# Redesigning a minibinder against a pyrin domain, one step at a time

The target is a pyrin domain-containing protein from Characoidei, and the binder is a 94-residue minibinder.

Target sequence: MTTICKVLIDILDDLTGKDFKRFKWYMTDGKLNDIKSIARSKLENTSVEETVDLMIDQYKQDAGEVAEKILKNMEQNNLAEQLKNKLSEGTK
Starting binder sequence: SNSALAKALGKLYSEAAGKKGLRVYYAYIVDEAEEVMEKLAGKGEKNLDKLIDKATKKLDKKIRKRFKKKKERKALLKFLKKTKKVMKKVAAAQ

Structure prediction before any mutation:
Amino acid sequence: MTTICKVLIDILDDLTGKDFKRFKWYMTDGKLNDIKSIARSKLENTSVEETVDLMIDQYKQDAGEVAEKILKNMEQNNLAEQLKNKLSEGTK
Amino acid sequence: SNSALAKALGKLYSEAAGKKGLRVYYAYIVDEAEEVMEKLAGKGEKNLDKLIDKATKKLDKKIRKRFKKKKERKALLKFLKKTKKVMKKVAAAQ
């Protein structure tokens, strides 16, 4: 069973509402060069669960790496490290 | 972890997962159940039914708090009930 859904939900639950909106903003067009964008209208008003679902659909096996990159760009380095560690535990 | 557990929970997940938003939370519940059962196996057999009840009660409270739409909440609680039955069945076979 994939661990990525649980890890992403738990990590994004630790963001404040303002930071969660900013996390979603980084997935919109023109914000990060290395990732495919998700339309702003699709991300508007999505819950954590809905956002994770969109990330899995868009990024597939790269969803964890994308989340880590976004968190680092937000200077949420503790959460980025927690995500990386949890994903390594789940894939071993 | 336990291959019988993973197989049974995979079947439950396949039957339940049709809605995009809910599918990720069904996966969440399955992963939590597997983690619980892994920890219980490490402790040996001792009041396993009560420990499973306690762990799933935590998930029940989380689902009720998180999912305010009645249809979503009902579907997830139904899935949790089925997950709990599988956990107890696997625990009893050990």
């Amino acid at each position: 069973m994939t661990t990525i859904c649980k890890v992403l939900i738990d990590i994004l639950d630790d963001l404040t509402g303002k930071d969660f909106k900013r996390f979603k903003w980084y997935m919109t067009d023109g914000k990060l060069n290395d990732i495919k964008s998700i339309a702003r209208s699709k991300l508007e008003n999505t819950s954590v669960e809905e956002t994770v679902d969109l990330m899995i659909d868009q990024y597939k096996q790269d969803a964890g790496e994308v989340a880590e990159k976004i968190l680092k760009n937000m200077e949420q380095n503790n959460l980025a490290e927690q995500l990386k560690n949890k994903l390594s535990e789940g894939t071993k | 972890s336990n291959s019988a557990l993973a197989k049974a929970l995979g079947k439950l997940y396949s039957e339940a997962a049709g809605k995009k938003g809910l599918r990720v939370y069904y996966a969440y519940i399955v992963d939590e159940a597997e983690e619980v059962m892994e920890k219980l196996a490490g402790k040996g057999e001792k009041n396993l039914d009560k420990l499973i009840d306690k762990a799933t009660k935590k998930l029940d409270k989380k689902i009720r708090k998180r999912f305010k739409k009645k249809k979503e909440r009902k579907a997830l609680l139904k899935f949790l009930k089925k997950t709990k039955k599988v956990m107890k069945k696997v625990a009893a076979a050990q």

Every structure and every effect on binding described here is computed, a judgment drawn from how a structure prediction model scored the interface, and none of it has been measured.

## Step 1: V24K/D31N/R66A

The first parent, meaning the best design so far, is the starting design. Val24 and Asp31 lie on the binder's helix 2. Val24 rests against the target's Cys5, Glu49 and Asp53, and Asp31 against its Lys6. Arg66, on helix 3, forms salt bridges with the target's Asp13 and Glu49. The edits put a lysine, an asparagine and an alanine in their places.

Within the binding region of the binder, V24K/D31N/R66A is predicted to disfavor binding to the target strongly, so the parent stays. The model no longer settles on a trustworthy placement of the binder, which leaves no new contacts to read. Losing Arg66's charge beside two acids may contribute, but three edits made together cannot be separated.

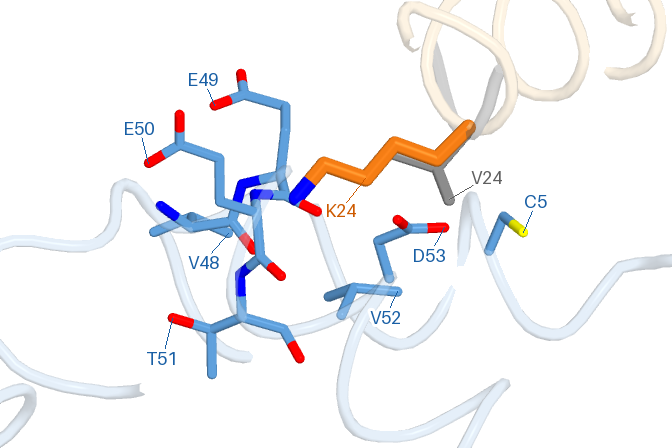
Close-up of V24K laid onto the parent's pose, with the old side chain in gray, the new one in orange and target residues including Cys5, Glu49, Val52 and Asp53 in blue. These views use one predicted model apiece and draw its polar contacts as dashes; a bond that most other predictions lack is treated as absent in the text.

## Step 2: R66I

This edit tests position 66 alone. In the parent, Arg66 holds its two salt bridges, to the target's Asp13 and Glu49. Isoleucine is a fair-sized side chain too, but greasy and uncharged.

Carrying R66I, the binder is predicted to bind far worse than the parent, and the edit is dropped. The predicted placement again becomes unreliable. The likely reason is charge: isoleucine cannot pair with either acid.

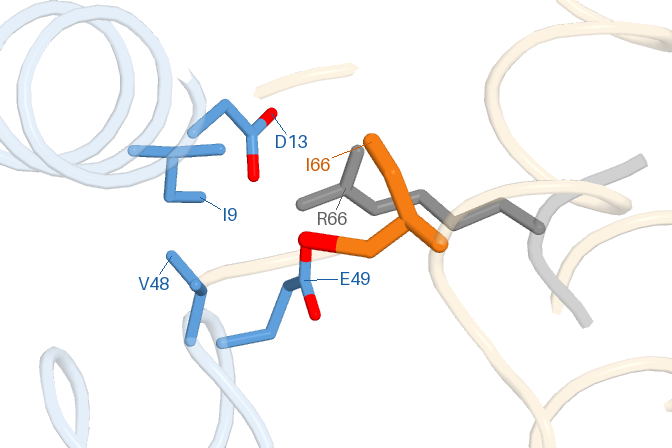
Close-up of R66I with the target's Ile9, Asp13, Val48 and Glu49.

## Step 3: D31E/E35K/R73L

Asp31 sits against the target's Lys6, and Glu35, one helical turn further along helix 2, makes only slight contact with the same lysine. Arg73, on helix 4, has no lasting contact with the target. The edits lengthen one acid, turn the other into a base and replace the arginine with leucine.

D31E/E35K/R73L against the parent, in predicted binding: a large advantage to the parent, which is kept. No dependable pose remains to show why. E35K does place a positive charge near the target's positive Lys6, a plausible source of repulsion, though the other two edits may share the blame.

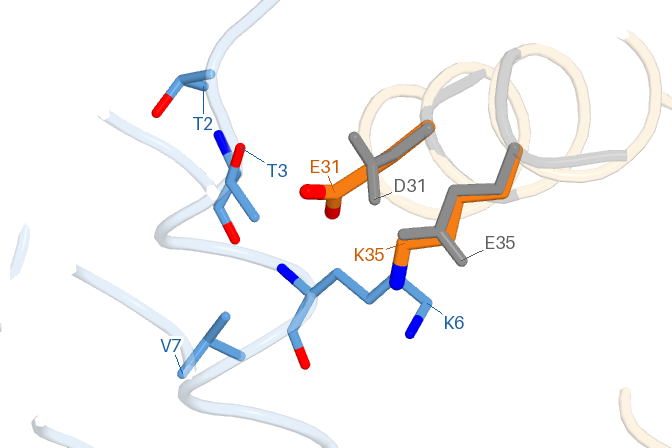
Close-up of D31E and E35K laid onto the parent's pose, with the target's Thr2, Thr3, Lys6 and Val7.

## Step 4: R23G/V24F/Y28F

All three positions are on helix 2. Arg23 forms salt bridges with the target's Asp53 and Asp57. Val24 touches Cys5, Glu49 and Asp53. Tyr28 lies against Lys6, Ile9 and Asp10, and hydrogen-bonds to Asp10. The edits remove one side chain entirely, enlarge another and strip the hydroxyl from the third.

If R23G/V24F/Y28F is made, the binder is expected to bind the target far worse, so none of the three is carried forward. The model loses confidence in the pose. Glycine cannot replace arginine's charge, but this step alone does not show how much each edit matters.

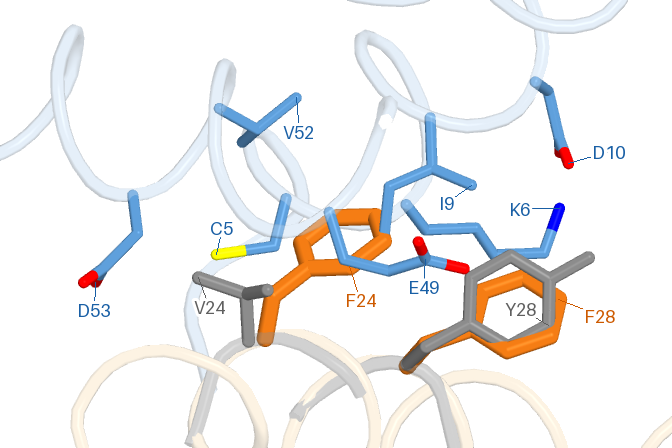
Close-up of V24F and Y28F laid onto the parent's pose, with target residues including Cys5, Ile9, Asp10 and Glu49.

## Step 5: R23N

Here Arg23 changes by itself. It is the residue bridging to the target's Asp53 and Asp57, and asparagine is shorter, polar and neutral.

Our calculations indicate that R23N strongly disfavors complex formation with the target, and the parent is retained. The binder has no reliably predicted position afterward. Asparagine can still form hydrogen bonds, so the probable loss is the positive charge, the reach, or both.

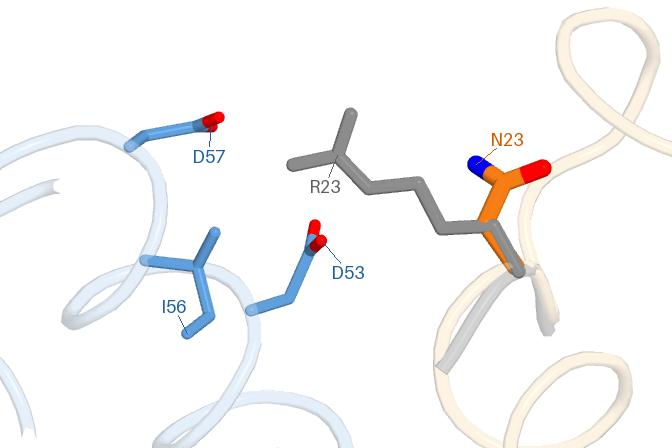
Close-up of R23N laid onto the parent's pose, with the target's Asp53, Ile56 and Asp57.

## Step 6: Y28F

Tyr28 is now edited alone. It touches the target's Lys6, Ile9 and Asp10, with a hydrogen bond to Asp10. Phenylalanine keeps the aromatic ring and gives up only the hydroxyl.

Within the binding region of the binder, Y28F is predicted to disfavor binding to the target by a large margin, and it is set aside. The pose is once more uncertain. Since the ring is unchanged, the missing hydroxyl, and with it the hydrogen bond to Asp10, is the natural suspect.

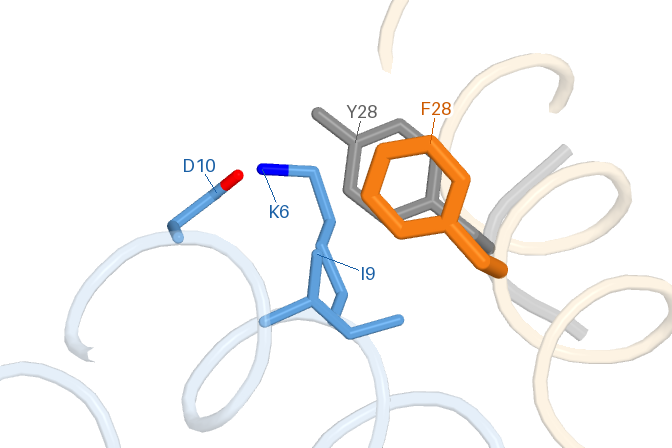
Close-up of Y28F with the target's Lys6, Ile9 and Asp10.

## Step 7: E34H

Glu34 is on helix 2 but has no lasting contact with the target. Histidine exchanges its acid for an aromatic ring.

Carrying E34H, the binder is predicted to bind about as well as the parent, which remains in place. His34 finds no steady partner either. Nearby, Val24 gains contact with the target's Ile9 and Asp31 gains Thr3, including a hydrogen bond to its backbone, while Tyr13 loses Met1. These shifts bring no clear net gain, as might be expected of a position facing little of the target.

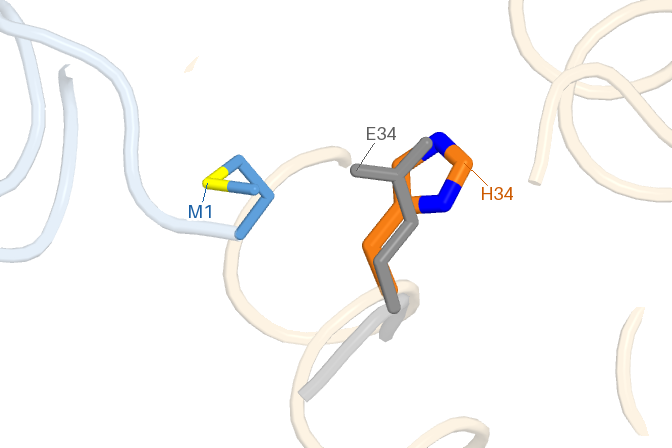
Close-up of E34H with the target's Met1.

## Step 8: E34A

The same position is now trimmed to alanine, removing nearly all of a side chain that had no steady contact to lose.

E34A against the parent, in predicted binding: roughly a tie, so the parent stands. Ala34 touches nothing consistently, and the only change is a new contact between Val24 and the target's Ile9. With histidine and alanine both neutral, position 34 seems to matter little to the interface.

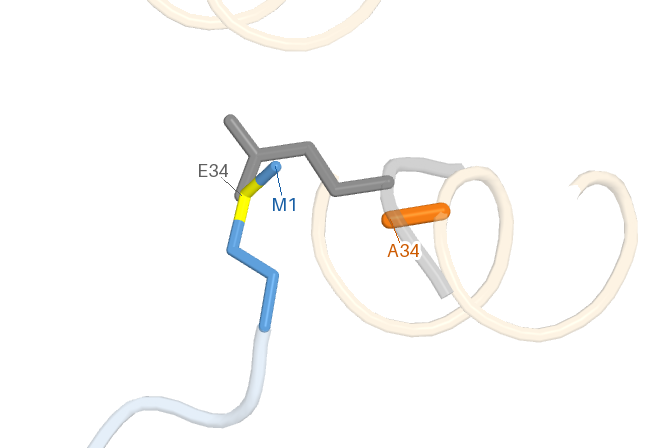
Close-up of E34A with the target's Met1.

## Step 9: R23K/V30L/F67K

Arg23 bridges to the target's Asp53 and Asp57. Val30, near the far end of helix 2, touches Met1, and Phe67, in a loop, rests on Glu49. Lysine keeps the charge at 23, leucine is slightly larger than valine, and F67K swaps an aromatic ring for a positive charge.

If R23K/V30L/F67K is made, the binder is expected to bind the target far worse; the parent is unchanged. Without a confident pose, the contacts cannot explain the result. Keeping a positive charge at position 23 is not enough to rescue this combination, but the fault may lie at any of the three sites.

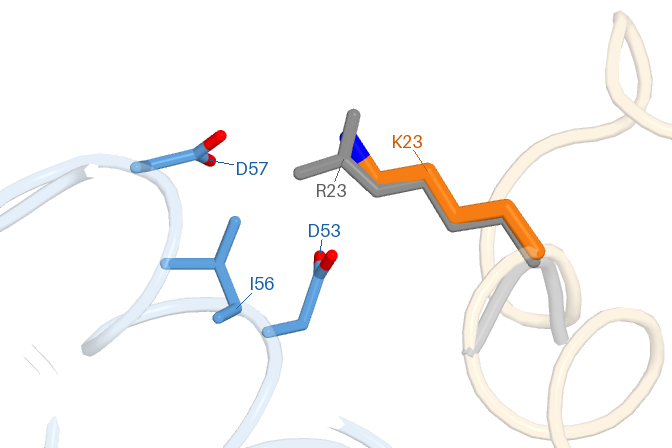
Close-up of R23K laid onto the parent's pose, with the target's Asp53, Ile56 and Asp57.

## Step 10: Y13F/K20N/Y25F

Tyr13, on helix 1, touches the target's Met1. Lys20, at the start of helix 2, forms a salt bridge with Asp57, and Tyr25 only grazes Ile9. Two tyrosines lose their hydroxyls and the lysine loses its charge.

Our calculations indicate that Y13F/K20N/Y25F strongly disfavors complex formation with the target, and the edits are discarded. The predicted pose falls apart. Asparagine cannot make the salt bridge to Asp57, which may be part of the cause, but the edits were not tested singly.

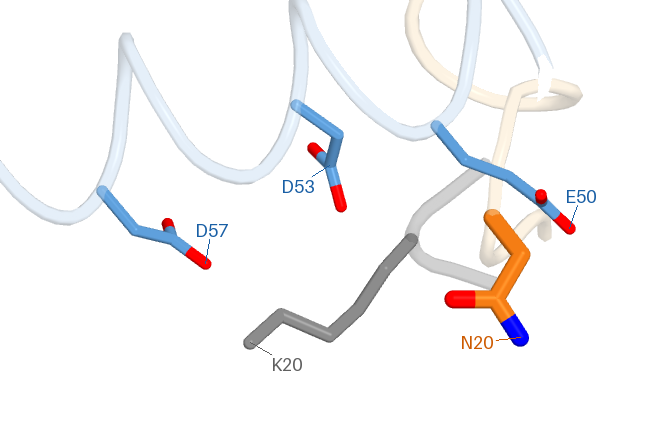
Close-up of K20N laid onto the parent's pose, with the target's Glu50, Asp53 and Asp57.

## Step 11: G21D

Gly21, on helix 2, comes only lightly into contact with the target's Glu49 and Asp53. Aspartate adds both a side chain and a negative charge.

Within the binding region of the binder, G21D is predicted to disfavor binding to the target strongly, so glycine stays. No firm pose survives. A new negative charge next to two acids probably repels them, and the added bulk may also be unwelcome.

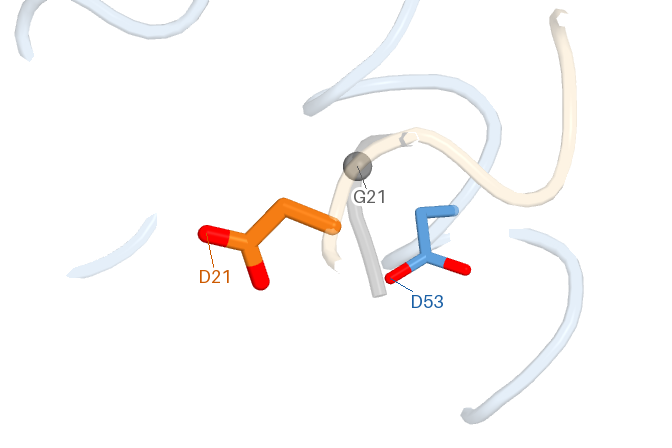
Close-up of G21D laid onto the parent's pose, with the target's Asp53.

## Step 12: D31T

Asp31 rests against the target's Lys6. Threonine is similar in size, but uncharged, with a hydroxyl and a methyl group.

Carrying D31T, the binder is predicted to bind far better than the parent, and this design becomes the new parent. Thr31 keeps the contact with Lys6 and adds a hydrogen bond from its side chain to the backbone of the target's Thr2. Val24 and Tyr25 both gain contact with Ile9. A small side chain that is part polar, part greasy seems to suit this spot, where the acid's charge was evidently not essential.

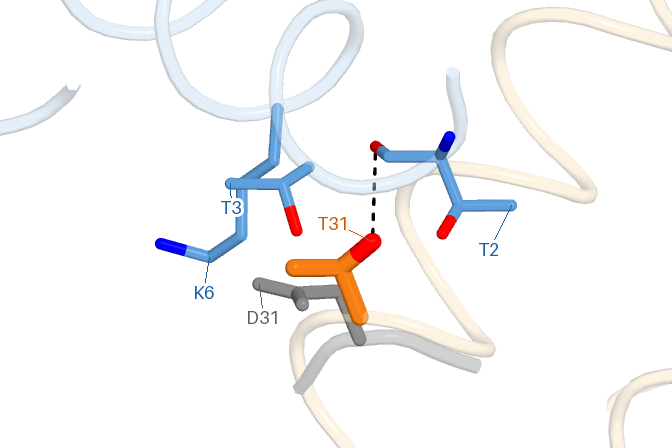
Close-up of D31T with the target's Thr2, Thr3 and Lys6.

## Step 13: E32Y/K62Y/F67M

Glu32, on helix 2, pairs with the target's Lys6 through a salt bridge. Lys62, on helix 3, has no steady contact, and Phe67 rests on Glu49. The edits bring in two tyrosines and a methionine.

E32Y/K62Y/F67M against the parent, in predicted binding: a plain advantage to the variant, which becomes the parent. Tyr32 gives up the salt bridge but still lies against Lys6. Tyr62 gains a hydrogen bond to Glu49, while Met67 loses its contact there. Elsewhere, Arg23 reaches Ile56, Val30 reaches Thr2, and Tyr25 moves from Ile9 to Glu49. The new hydrogen bond is a likely help, though the gain belongs to the set.

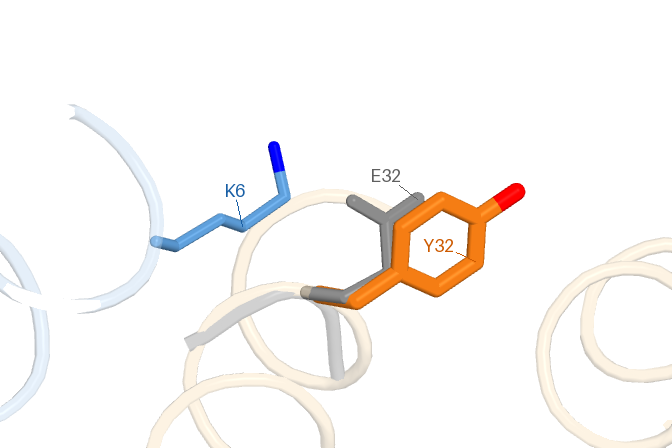
Close-up of E32Y with the target's Lys6.

## Step 14: K20Y/Y25H/Y28G

Lys20 bridges to the target's Asp57, Tyr25 now lies against Glu49, and Tyr28 keeps its contacts with Lys6, Ile9 and Asp10. The edits replace the lysine with an aromatic residue, shrink one tyrosine to histidine and erase the other's side chain.

If K20Y/Y25H/Y28G is made, the binder is expected to bind the target far worse, and the parent holds. The pose is no longer dependable. Y28G removes both the ring and the hydroxyl, a probable large loss, but the other edits may add to it.

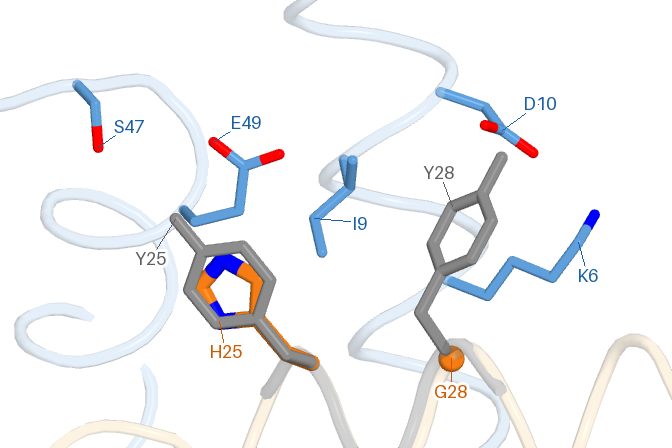
Close-up of Y25H and Y28G laid onto the parent's pose, with target residues including Lys6, Ile9, Asp10 and Glu49.

## Step 15: Y25K/A27L/Y62F

Tyr25 touches the target's Glu49, Ala27 fits against Thr2 and Cys5, and Tyr62 hydrogen-bonds to Glu49. Lysine brings a positive charge, leucine more bulk, and phenylalanine removes a hydroxyl.

Our calculations indicate that Y25K/A27L/Y62F strongly disfavors complex formation with the target; nothing is carried forward. With the pose uncertain, the cause stays open. Leucine may be too large where alanine sits close to the target, and Phe62 cannot make tyrosine's hydrogen bond.

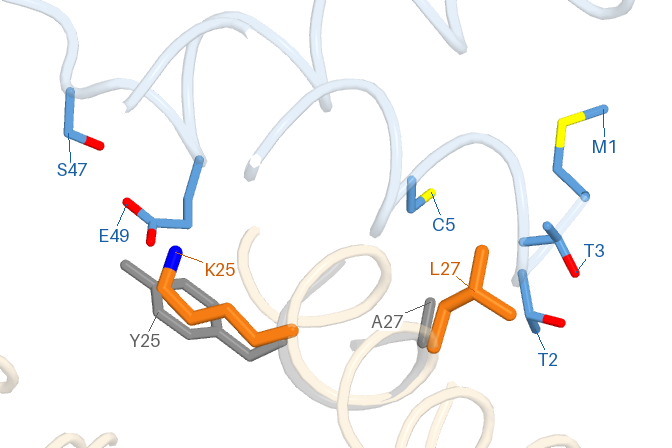
Close-up of Y25K and A27L laid onto the parent's pose, with target residues including Thr2, Cys5 and Glu49.

## Step 16: K20R/Y25R/Y62L

The same parent contacts are at stake at 20, 25 and 62: a salt bridge to the target's Asp57, a contact with Glu49 and a hydrogen bond to Glu49. Two arginines and a leucine replace them.

Within the binding region of the binder, K20R/Y25R/Y62L is predicted to disfavor binding to the target strongly, and the parent remains. This time the contacts can be read. Arg25 gains a salt bridge with Glu49, but Arg20 loses Asp57 and only skims Asp53, and Leu62 touches nothing steadily. Arg23 also loses Ile56, and Arg66 some of its contact with Glu49. One new salt bridge apparently does not repay these losses.

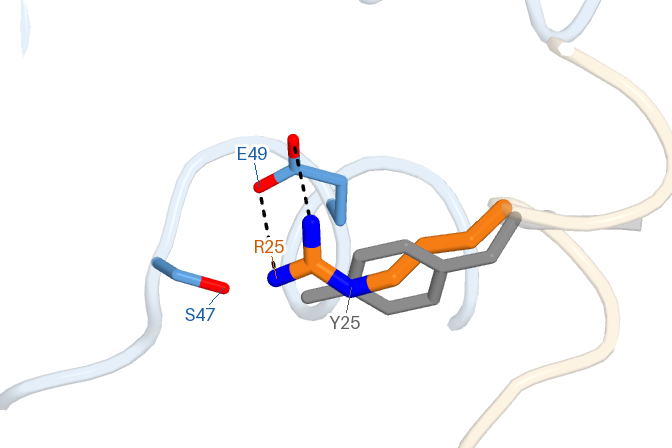
Close-up of Y25R with the target's Ser47 and Glu49.

## Step 17: K20R/Y28K/R66H

Lys20 bridges to the target's Asp57, Tyr28 contacts Lys6, Ile9 and Asp10, and Arg66 bridges to Asp13 and Glu49. The edits install arginine, lysine and histidine.

Carrying K20R/Y28K/R66H, the binder is predicted to bind far worse than the parent, so all three are rejected. The pose cannot be trusted. Y28K sets a positive charge near Lys6 and removes the aromatic ring, a plausible problem, but the edits are not separated.

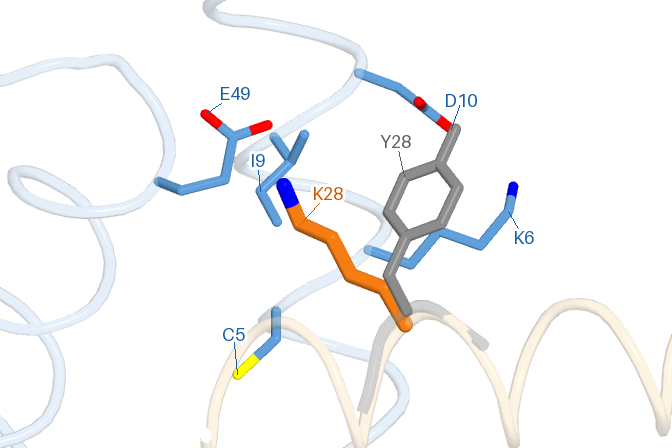
Close-up of Y28K laid onto the parent's pose, with target residues including Lys6, Ile9, Asp10 and Glu49.

## Step 18: E35D

In the current parent, Glu35 both lies along the target's Lys6 and forms a salt bridge with it. Aspartate has the same charge on a shorter side chain.

E35D against the parent, in predicted binding: about even, and the parent keeps its glutamate. Asp35 retains the salt bridge but loses the broader contact. The preserved charge probably accounts for the small effect.

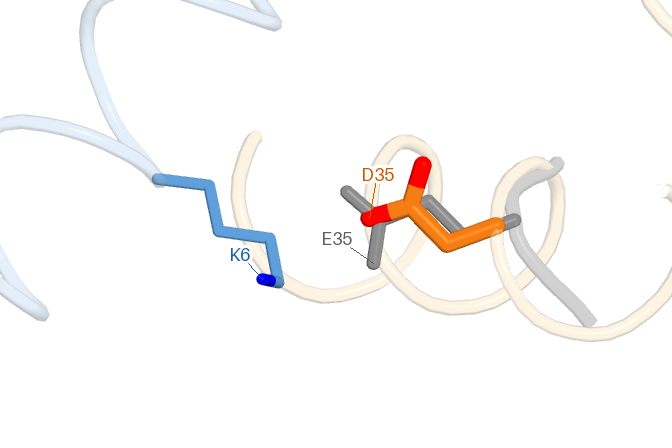
Close-up of E35D with the target's Lys6.

## Step 19: R23E

Arg23 now does more than before: besides its salt bridges to the target's Asp53 and Asp57, it hydrogen-bonds to the backbone of Asp53 and touches Ile56. Glutamate reverses its charge.

If R23E is made, the binder is expected to bind the target far worse, and arginine stays. Glu23 sits close to Asp53, negative beside negative, and Val24 loses its contact with Cys5. Repulsion in place of attraction is the likely reason.

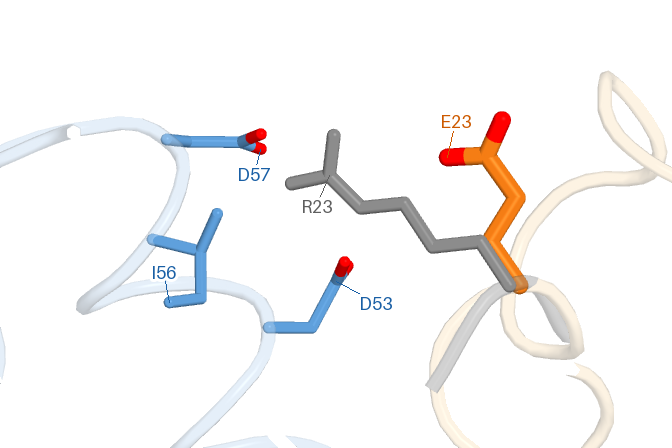
Close-up of R23E with the target's Asp53, Ile56 and Asp57.

## The final design

The best design is the parent that came out of step 13. It differs from the start by D31T, E32Y, K62Y and F67M, and is predicted to bind far better than the start, with a confidently modelled interface.

Final binder sequence: SNSALAKALGKLYSEAAGKKGLRVYYAYIVTYAEEVMEKLAGKGEKNLDKLIDKATKKLDKYIRKRMKKKKERKALLKFLKKTKKVMKKVAAAQ

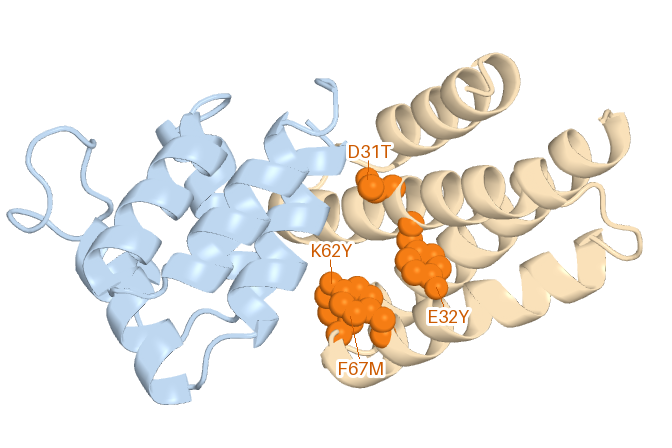
The whole final complex, with the target in pale blue, the binder in pale orange and the side chains that differ from the start as orange spheres.

## What this target wants from a binder

The predictions favor a binder whose helix 2 carries most of the interface, with support from helix 3. The target offers acids at Asp10, Asp13, Glu49, Asp53 and Asp57, a base at Lys6, and greasier ground around Cys5 and Ile9.

Positive charge belongs opposite the acids. Arg23 is the clearest case: asparagine and glutamate each fail alone, and glycine and lysine fail in groups. Arg66 is similar, with isoleucine failing alone and alanine and histidine in groups. Lys20 probably belongs here too, though its replacements were only tried in company. Gly21 is best left without a negative charge.

Tyr28 needs its hydroxyl as well as its ring, since phenylalanine alone is predicted to be far worse. Tyr25 and Tyr62 look worth keeping, but the evidence comes only from combined edits. So does the case for keeping Val24 and Ala27 as small, greasy residues against Cys5.

Near Lys6, the needs differ by position. Thr31 is strongly favored over aspartate, Tyr32 arrived as part of a helpful set, and position 35 accepts either acid, while lysine there failed only within a group. Position 34 tolerates change and offers little to gain.

The main things to avoid are negative charge near Asp53, lost positive charge at 23 or 66, and the assumption that one new salt bridge can pay for several lost contacts.